Tuning a minibinder against a Corynebacterium mobilisation protein

The target is a bacterial mobilisation domain-containing protein from Corynebacterium, or possibly one domain of it. The binding site lies along helices in the second half of its sequence.

Target sequence: MQLEGPVKKRLTLRLDSEQWNVVSEVAKRVNLTPAEVMRGAIHTLSDRLPRGWSERINDPPESFQNDVRRLWKEINQIGVNINQLTRLAHRSNDAELKEIMSQTEAALRGLRREVTAVVNHHC

The starting design is an 83-residue minibinder that meets this site with two helices.

Starting sequence: SEEEAEEALEYLAELTAQLQRILAALEKRIKPSKRLKAAEDDDDDEEEENEEILERLKGMIAQLEEIAFILFFFNVFFAASSN

Modelled complex:
């Protein structure tokens, strides 16, 4: 008696400790299973998606969306703390510190712009 | 989208570097000048406020490094989704 093959195929891999640490750390960080991380990595080997996959990728898992929202919150908190540092810089009237704060504000503006674009594309 | 994430990573690295420079500058100013002076109540309050600011700055640097790690994985994920 022949059985139809499953829709999915099984692949068993052995990873060394360094490889396992990378997969496990990424999985924990983005709230995915190690298998989901490996599937994402395999996906990067192909420039062309199978039919039906584009909808899933353009709508990433909710845990991913929560990490993006957390990035937003953390960036805004950093901006609040930078405002406090700006007050300190003005109190000291130090030209070097004022220049560093100006470069810091420019970097923060760029970061907020690029993260906003990422959020708007995926949320 | 992967271009946007890559530029965000570049801004994250720059912001982290600038915060480290601020930390070094503040540590130079606070430590030498504050050690030599006997503290009044106002001096104690300012020294405690400065210590809190330094700790907060160290926390922001750690937060930026964590954000960079998450965004790096995000960039890998969305590079796979590019047409």
């Amino acid at each position: 008696m022949q059985l139809e093959g499953p829709v999915k195929k099984r692949l068993t891999l052995r990873l060394d400790s360094e490889q396992w640490n990378v997969v496990s750390e990424v999985a924990k960080r983005v709230n995915l299973t190690p298998a989901e991380v490996m599937r994402g990595a395999i996906h990067t080997l192909s420039d062309r998606l199978p039919r039906g996959w584009s909808e899933r990728i353009n709508d990433p898992p909710e845990s991913f969306q929560n990490d993006v929202r957390r990035l937003w919150k953390e960036i805004n908190q950093i901006g609040v703390n930078i405002n406090q540092l700006t007050r300190l810089a003005h109190r000291s009237n130090d030209a070097e510190l004022k220049e560093i704060m100006s470069q810091t504000e420019a970097a923060l503006r760029g970061l907020r712009r690029e993260v906003t674009a990422v959020v708007n594309h995926h949320c | 989208s992967e271009e946007e994430a890559e530029e965000a990573l570049e801004y994250l690295a720059e912001l982290t570097a600038q915060l480290q420079r601020i930390l070094a500058a503040l540590e130079k100013r606070i430590k030498p000048s504050k050690r030599l002076k006997a503290a009044e109540d106002d001096d104690d309050d300012e020294e405690e406020e400065n210590e809190e600011i330094l700790e907060r700055l160290k926390g922001m640097i750690a937060q930026l490094e964590e954000i960079a790690f998450i965004l790096f994985f995000f960039n890998v994920f969305f590079a796979a989704s590019s047409n």

Every structure and outcome here comes from computational prediction of the interface, with nothing measured. Each mutant carries substitutions in the binder and is compared with the incumbent, the best design so far, from which it is made.

1. How does p.Glu49Gln with p.Ile53Lys compare with the incumbent? Result: It probably underperforms. In the second helix, Ile53 rests against target Leu88, while Glu49 grazes target Arg91. Putting a charge beside that leucine may be costly, but the mutant has no reliable pose in which to check.

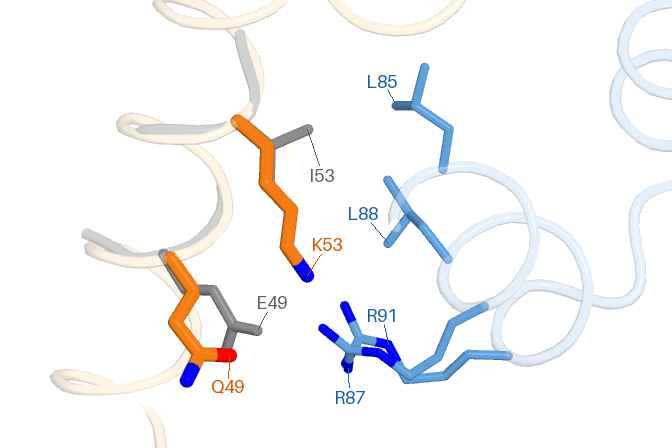
The p.Glu49Gln and p.Ile53Lys mutant overlaid on the earlier pose near target Leu88 and Arg91, with old side chains gray, new ones orange and target residues blue. Here and below, any dashes link polar atoms that lie close in one sampled model; the description keeps to bonds found in a majority of the models.

2. If p.Glu7Arg were made, would the binder lose grip? Result: No, its predicted grip stays about the same. In the first helix, Glu7 lies against the like-charged target Glu114. Arginine turns this into a salt bridge, perhaps one too exposed to water to count for much.

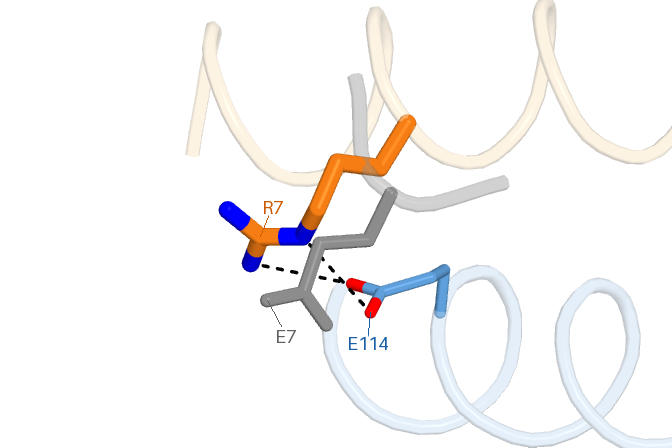
The p.Glu7Arg substitution beside target Glu114.

3. Does p.Asn83Lys enhance binding? Result: No, predicted binding is essentially unaltered. Neither side chain at the binder's tail end holds a lasting target contact, and small packing changes elsewhere make no clear difference.

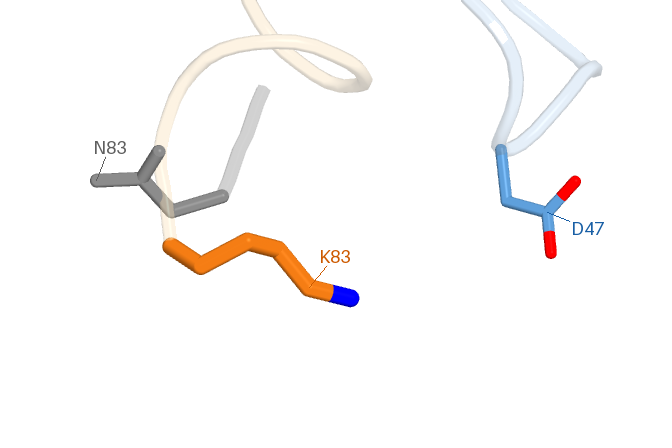
The p.Asn83Lys substitution, shown with target Asp47.

4. Can p.Ile22Val with p.Ile70Ala be regarded as beneficial? Result: No, the pair is predicted to be inconsequential. Val22 gives up target Leu97 but keeps target Ile100 and Met101, and Ala70 still reaches target Leu71. Both positions seem to tolerate smaller nonpolar side chains.

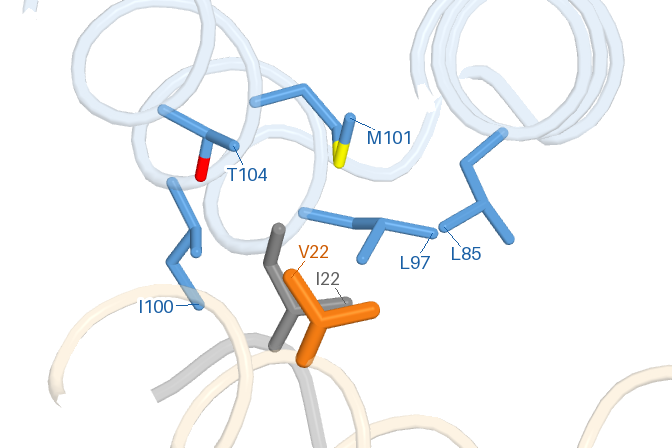
The p.Ile22Val substitution among target Leu97, Ile100 and Met101.

5. How does p.Ala25Tyr measure up against the incumbent? Result: It probably outperforms it, and takes its place. Ala25, in the first helix, has no consistent partner. Tyrosine reaches target Asp94 and Leu97, packing against both and hydrogen bonding to the aspartate. A ring tipped with a hydroxyl likely suits this partly greasy, partly acidic patch.

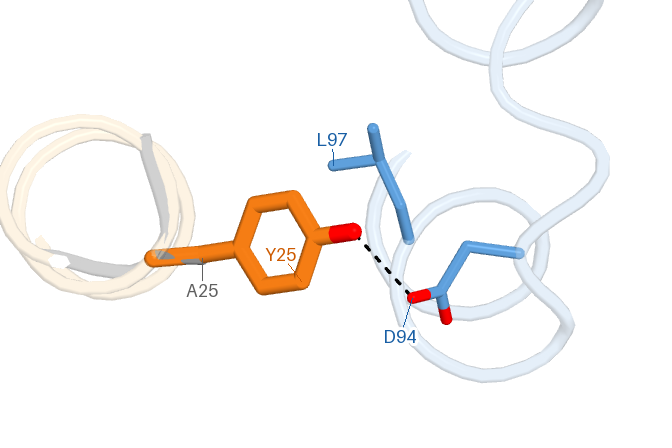
The p.Ala25Tyr substitution by target Asp94 and Leu97, with the old binder overlaid on the new pose.

6. Would p.Ala5Leu with p.Phe69Lys weaken the binder's hold? Result: No, its predicted grip tightens, making this the incumbent. Ala5 only brushes target Val118, whereas leucine packs against it. In the second helix, position 69 trades target Val26 for the polar target Asn31. The added nonpolar contact is a plausible cause, though neither substitution is tested alone.

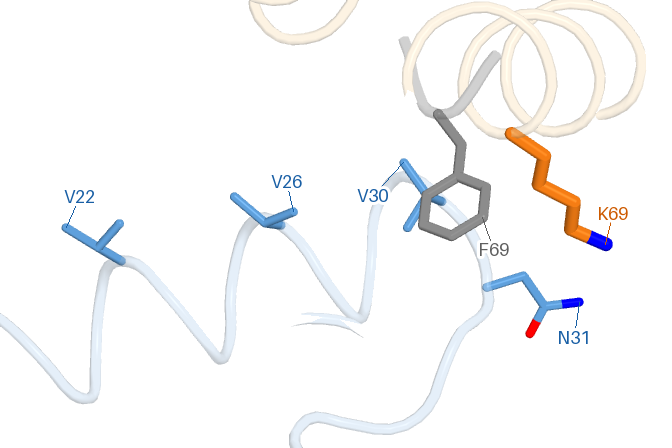
The p.Phe69Lys substitution near target Val26 and Asn31.

7. Does p.Tyr11Lys with p.Tyr25Lys improve binding? Result: No, it greatly reduces predicted binding. Tyr11 covers target Ala107, Gly110, Leu111 and Glu114 and hydrogen bonds to target Arg113; lysine keeps only Leu111. Lys25 forms salt bridges with target Asp94 and Glu96, yet the pose shifts and other contacts along the first helix fall away. Charge pairing apparently cannot make up for losing both rings.

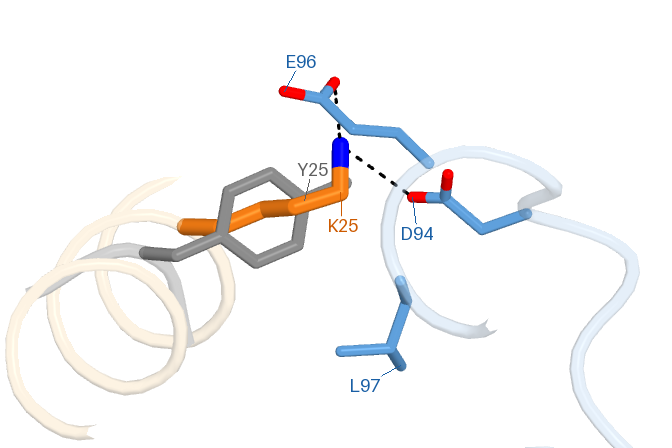
The p.Tyr25Lys substitution with target Asp94, Glu96 and Leu97.

8. Is p.Phe72Gly beneficial for engaging the target? Result: No, it is predicted to matter little. Removing this second-helix ring loses a contact with target Val26, but binder Val76 picks up that partner, which may compensate.

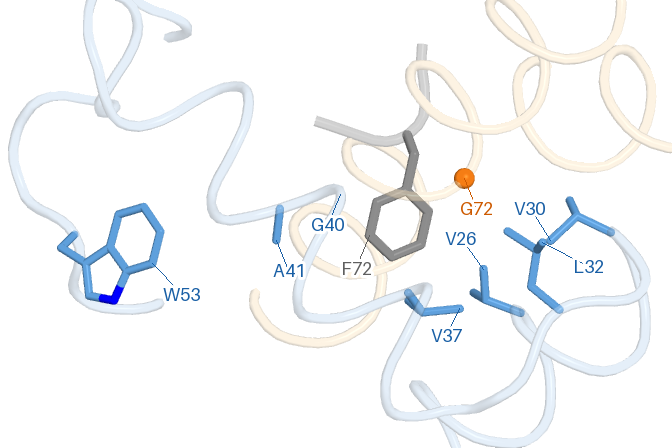
The p.Phe72Gly substitution near target Val26, Val30 and Leu32.

9. How does p.Val76Ile with p.Ala80Leu fare against the incumbent? Result: It probably matches it. Late in the second helix, Val76 skims target Gly40 and Thr44, and Ala80 skims target Arg48. In a shifted pose, Ile76 packs against target Val37 and Ala41, while Leu80 finds no regular partner. Extra bulk here brings no evident gain.

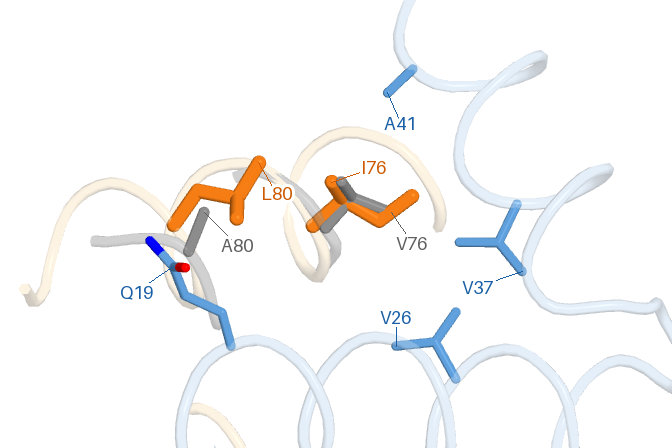
The p.Val76Ile and p.Ala80Leu substitutions with target Val37 and Ala41, the old binder overlaid on the new pose.

10. If p.Gln18Glu and p.Leu19Phe were made, would the binder lose grip? Result: Yes, its predicted grip loosens. In the middle of the first helix, Glu18 keeps target Thr104 but loses the glutamine's hydrogen bond and packing with target Gln103. Phe19 reaches target Ile78, Ile82 and Thr104, where leucine only grazes Thr104. The new charge or crowding by the ring could be responsible.

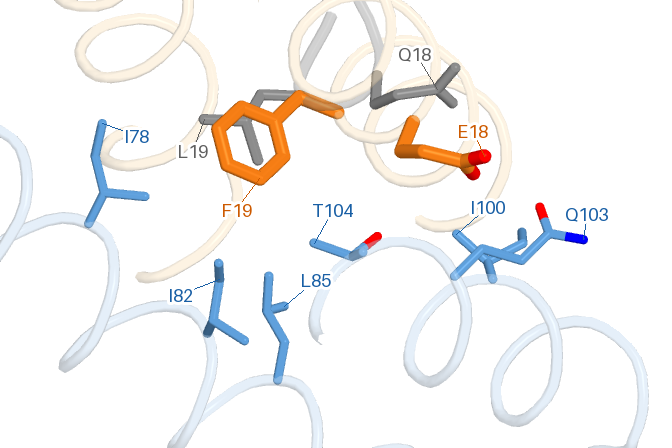
The p.Gln18Glu and p.Leu19Phe substitutions among target Ile78, Ile82, Gln103 and Thr104.

11. Does p.Glu4Gly with p.Phe73Ile enhance binding? Result: No, modelled binding hardly changes. In the binder's opening loop, glycine gives up packing with target Ala117 and a hydrogen bond to target His121. Position 73 moves from target Trp53 to Val26. New contacts along the second helix may offset the losses.

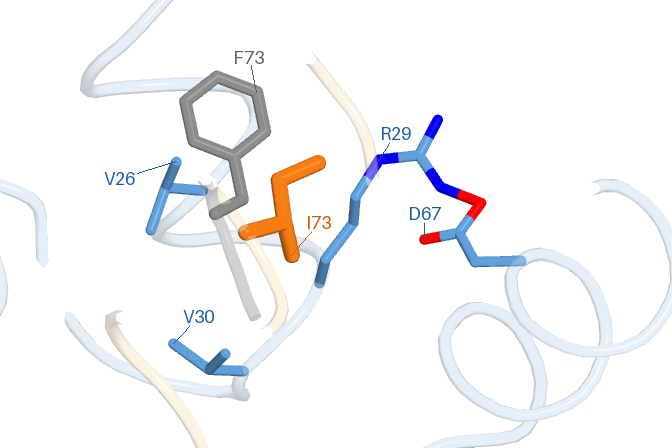
The p.Phe73Ile substitution near target Val26 and Val30, with the old binder overlaid on the new pose.

12. Can p.Glu4Val with p.Phe74Asp be considered beneficial? Result: Yes, it is predicted to be beneficial and becomes the incumbent. Position 4 leaves target Ala117 and His121 to pack against target Val118 and His122, and as the pose shifts, binder Leu5 gains target Phe64. Asp74, in the second helix, keeps target Phe64 but exchanges target Val68 for the like-charged Asp67. That looks unfavorable, so the new nonpolar packing is the likelier explanation, although the pair is not separated.

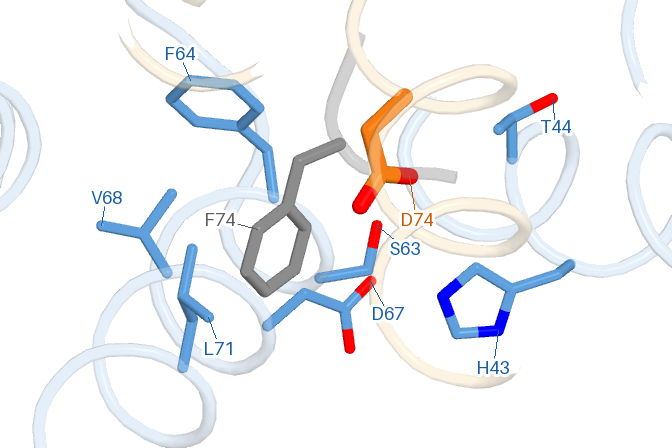
The p.Phe74Asp substitution by target Phe64, Asp67 and Val68.

13. How does p.Lys69Pro with p.Asp74Phe compare with the incumbent? Result: It probably underperforms. Proline drops the lysine's contact, now with target Leu32, and may distort the second helix. Phe74 touches target Phe64 without the charge repulsion, but the pose moves, Val4 loses target Val118 and His122, and Leu5 loses target Phe64. With proline alongside, the effect of restoring phenylalanine cannot be isolated.

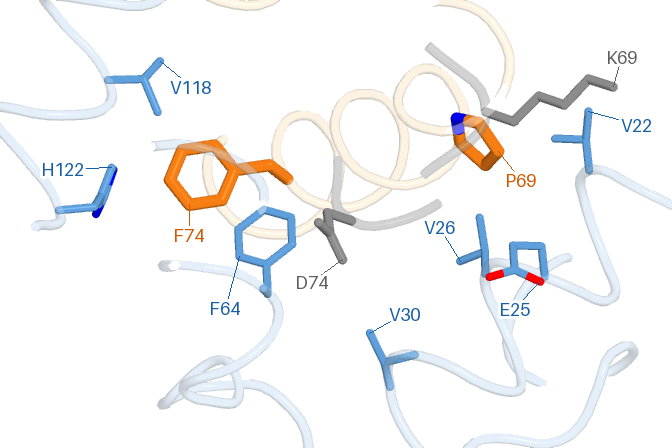
The p.Lys69Pro and p.Asp74Phe substitutions with target Val26, Phe64, Val118 and His122.

14. Would p.Ile67Phe with p.Ala68Ser cost the binder grip? Result: No, its grip is expected to tighten, so this mutant is carried forward. Midway along the second helix, Phe67 retains the isoleucine's partners, target Leu71 and Glu74, and adds target Arg70. Position 68 stays clear of the target either way. The broader ring probably supplies the gain, despite some packing lost elsewhere, but it is not tested alone.

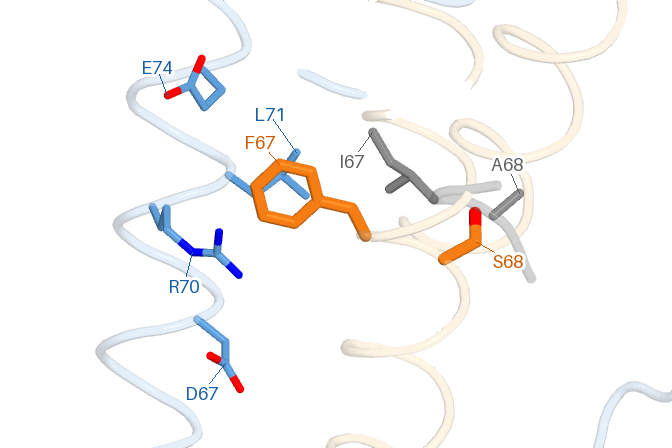
The p.Ile67Phe and p.Ala68Ser substitutions near target Arg70, Leu71 and Glu74.

15. Does p.Phe78Leu strengthen binding? Result: No, computed binding is about the same. Near the end of the second helix, leucine keeps target Phe64 and lets go of target His122, suggesting that a smaller nonpolar side chain suffices.

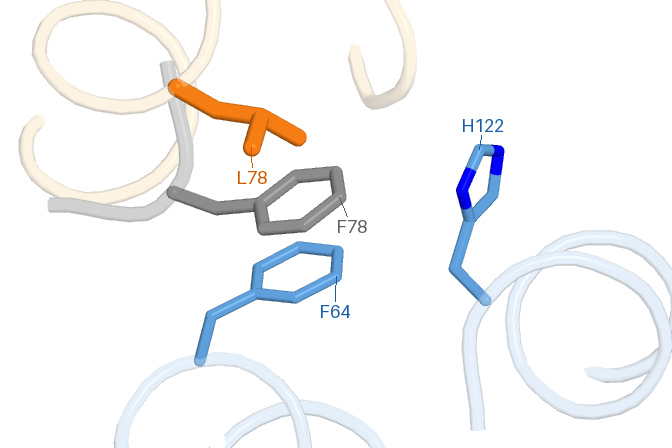
The p.Phe78Leu substitution beside target Phe64 and His122.

16. Can p.Ile22Leu with p.Phe77Ala be regarded as helpful? Result: No, it is predicted to be roughly neutral. Leu22 holds target Ile100 and Met101 but loses Thr104, and neither residue at position 77 has a stable partner. Binder Gln18 and Arg21 lose their hydrogen bonds to target Gln103, so those bonds may be dispensable.

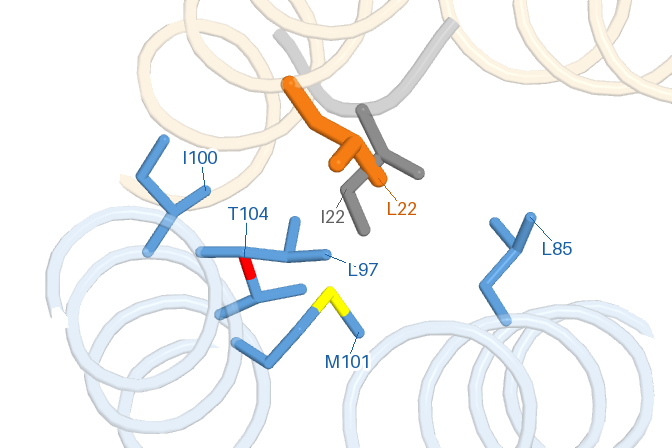
The p.Ile22Leu substitution among target Ile100, Met101 and Thr104.

17. How does p.Glu2Ile with p.Ser81Ala stand against the incumbent? Result: It probably matches it. At opposite ends of the binder, neither original residue engages the target. Ile2 stays unengaged and Ala81 just brushes target Ile57, so there is little to gain or lose.

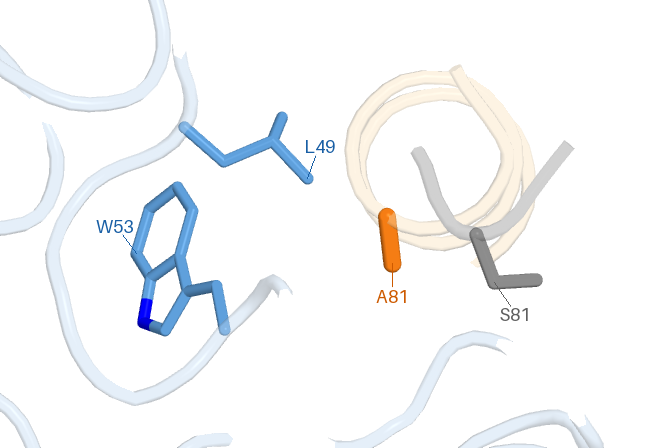
The p.Ser81Ala substitution with target Leu49 and Trp53.

18. If p.Leu12Arg were made, would the binder lose grip? Result: Yes, its predicted grip loosens. Leu12, in the first helix, sits against target Leu111, which arginine scarcely reaches. The pose shifts, parting binder Val4 from target His122 and binder Leu5 from target Val118. A charged side chain likely fits poorly in this nonpolar spot.

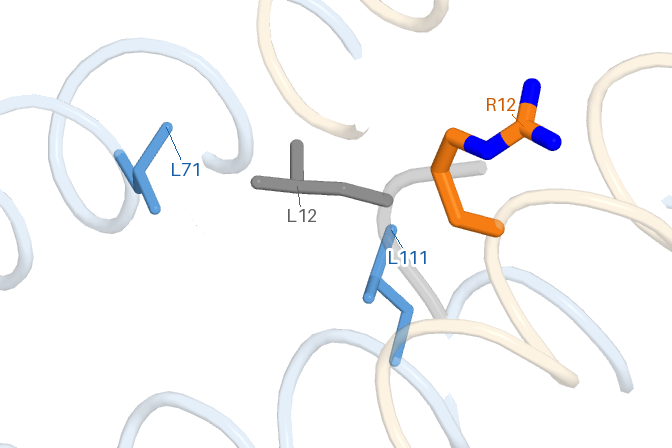
The p.Leu12Arg substitution by target Leu71 and Leu111.

The best design is mutant 14, which carries p.Glu4Val, p.Ala5Leu, p.Ala25Tyr, p.Ile67Phe, p.Ala68Ser, p.Phe69Lys and p.Phe74Asp. It is predicted to bind far better than the start, with a confidently modelled interface.

Final sequence: SEEVLEEALEYLAELTAQLQRILAYLEKRIKPSKRLKAAEDDDDDEEEENEEILERLKGMIAQLEEFSKILFFDNVFFAASSN

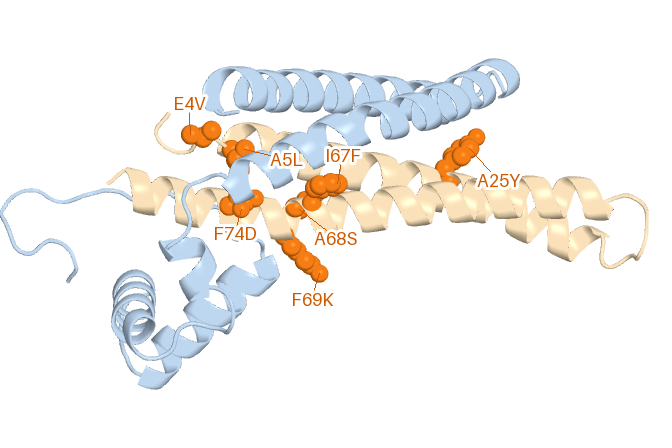
The final complex, with the target pale blue, the binder pale orange and side chains that differ from the start as orange spheres.

What does this target want from a binder? The predictions favor nonpolar and aromatic coverage along its helices. Binder Leu12 against target Leu111 and Tyr25 against target Asp94 and Leu97 have the clearest support, each coming from a single substitution. Paired substitutions point to aliphatic residues at binder positions 4 and 5 for target Phe64, Val118 and His122, tyrosine at 11 over target Gly110, Leu111 and Glu114, and phenylalanine at 67 across target Arg70, Leu71 and Glu74.

Binder position 22 accepts valine, leucine or isoleucine against target Ile100 and Met101, and position 78 accepts leucine or phenylalanine. Met60 and Leu64 cover target Ile78 but go untested, while the value of Asp74 itself remains unresolved.

The predictions argue against arginine at binder position 12 and against replacing both Tyr11 and Tyr25 with lysine. They also counsel caution with lysine at 53, proline at 69, and Glu18 combined with Phe19. A salt bridge from position 7 and substitutions at the binder's tips offer little predicted benefit.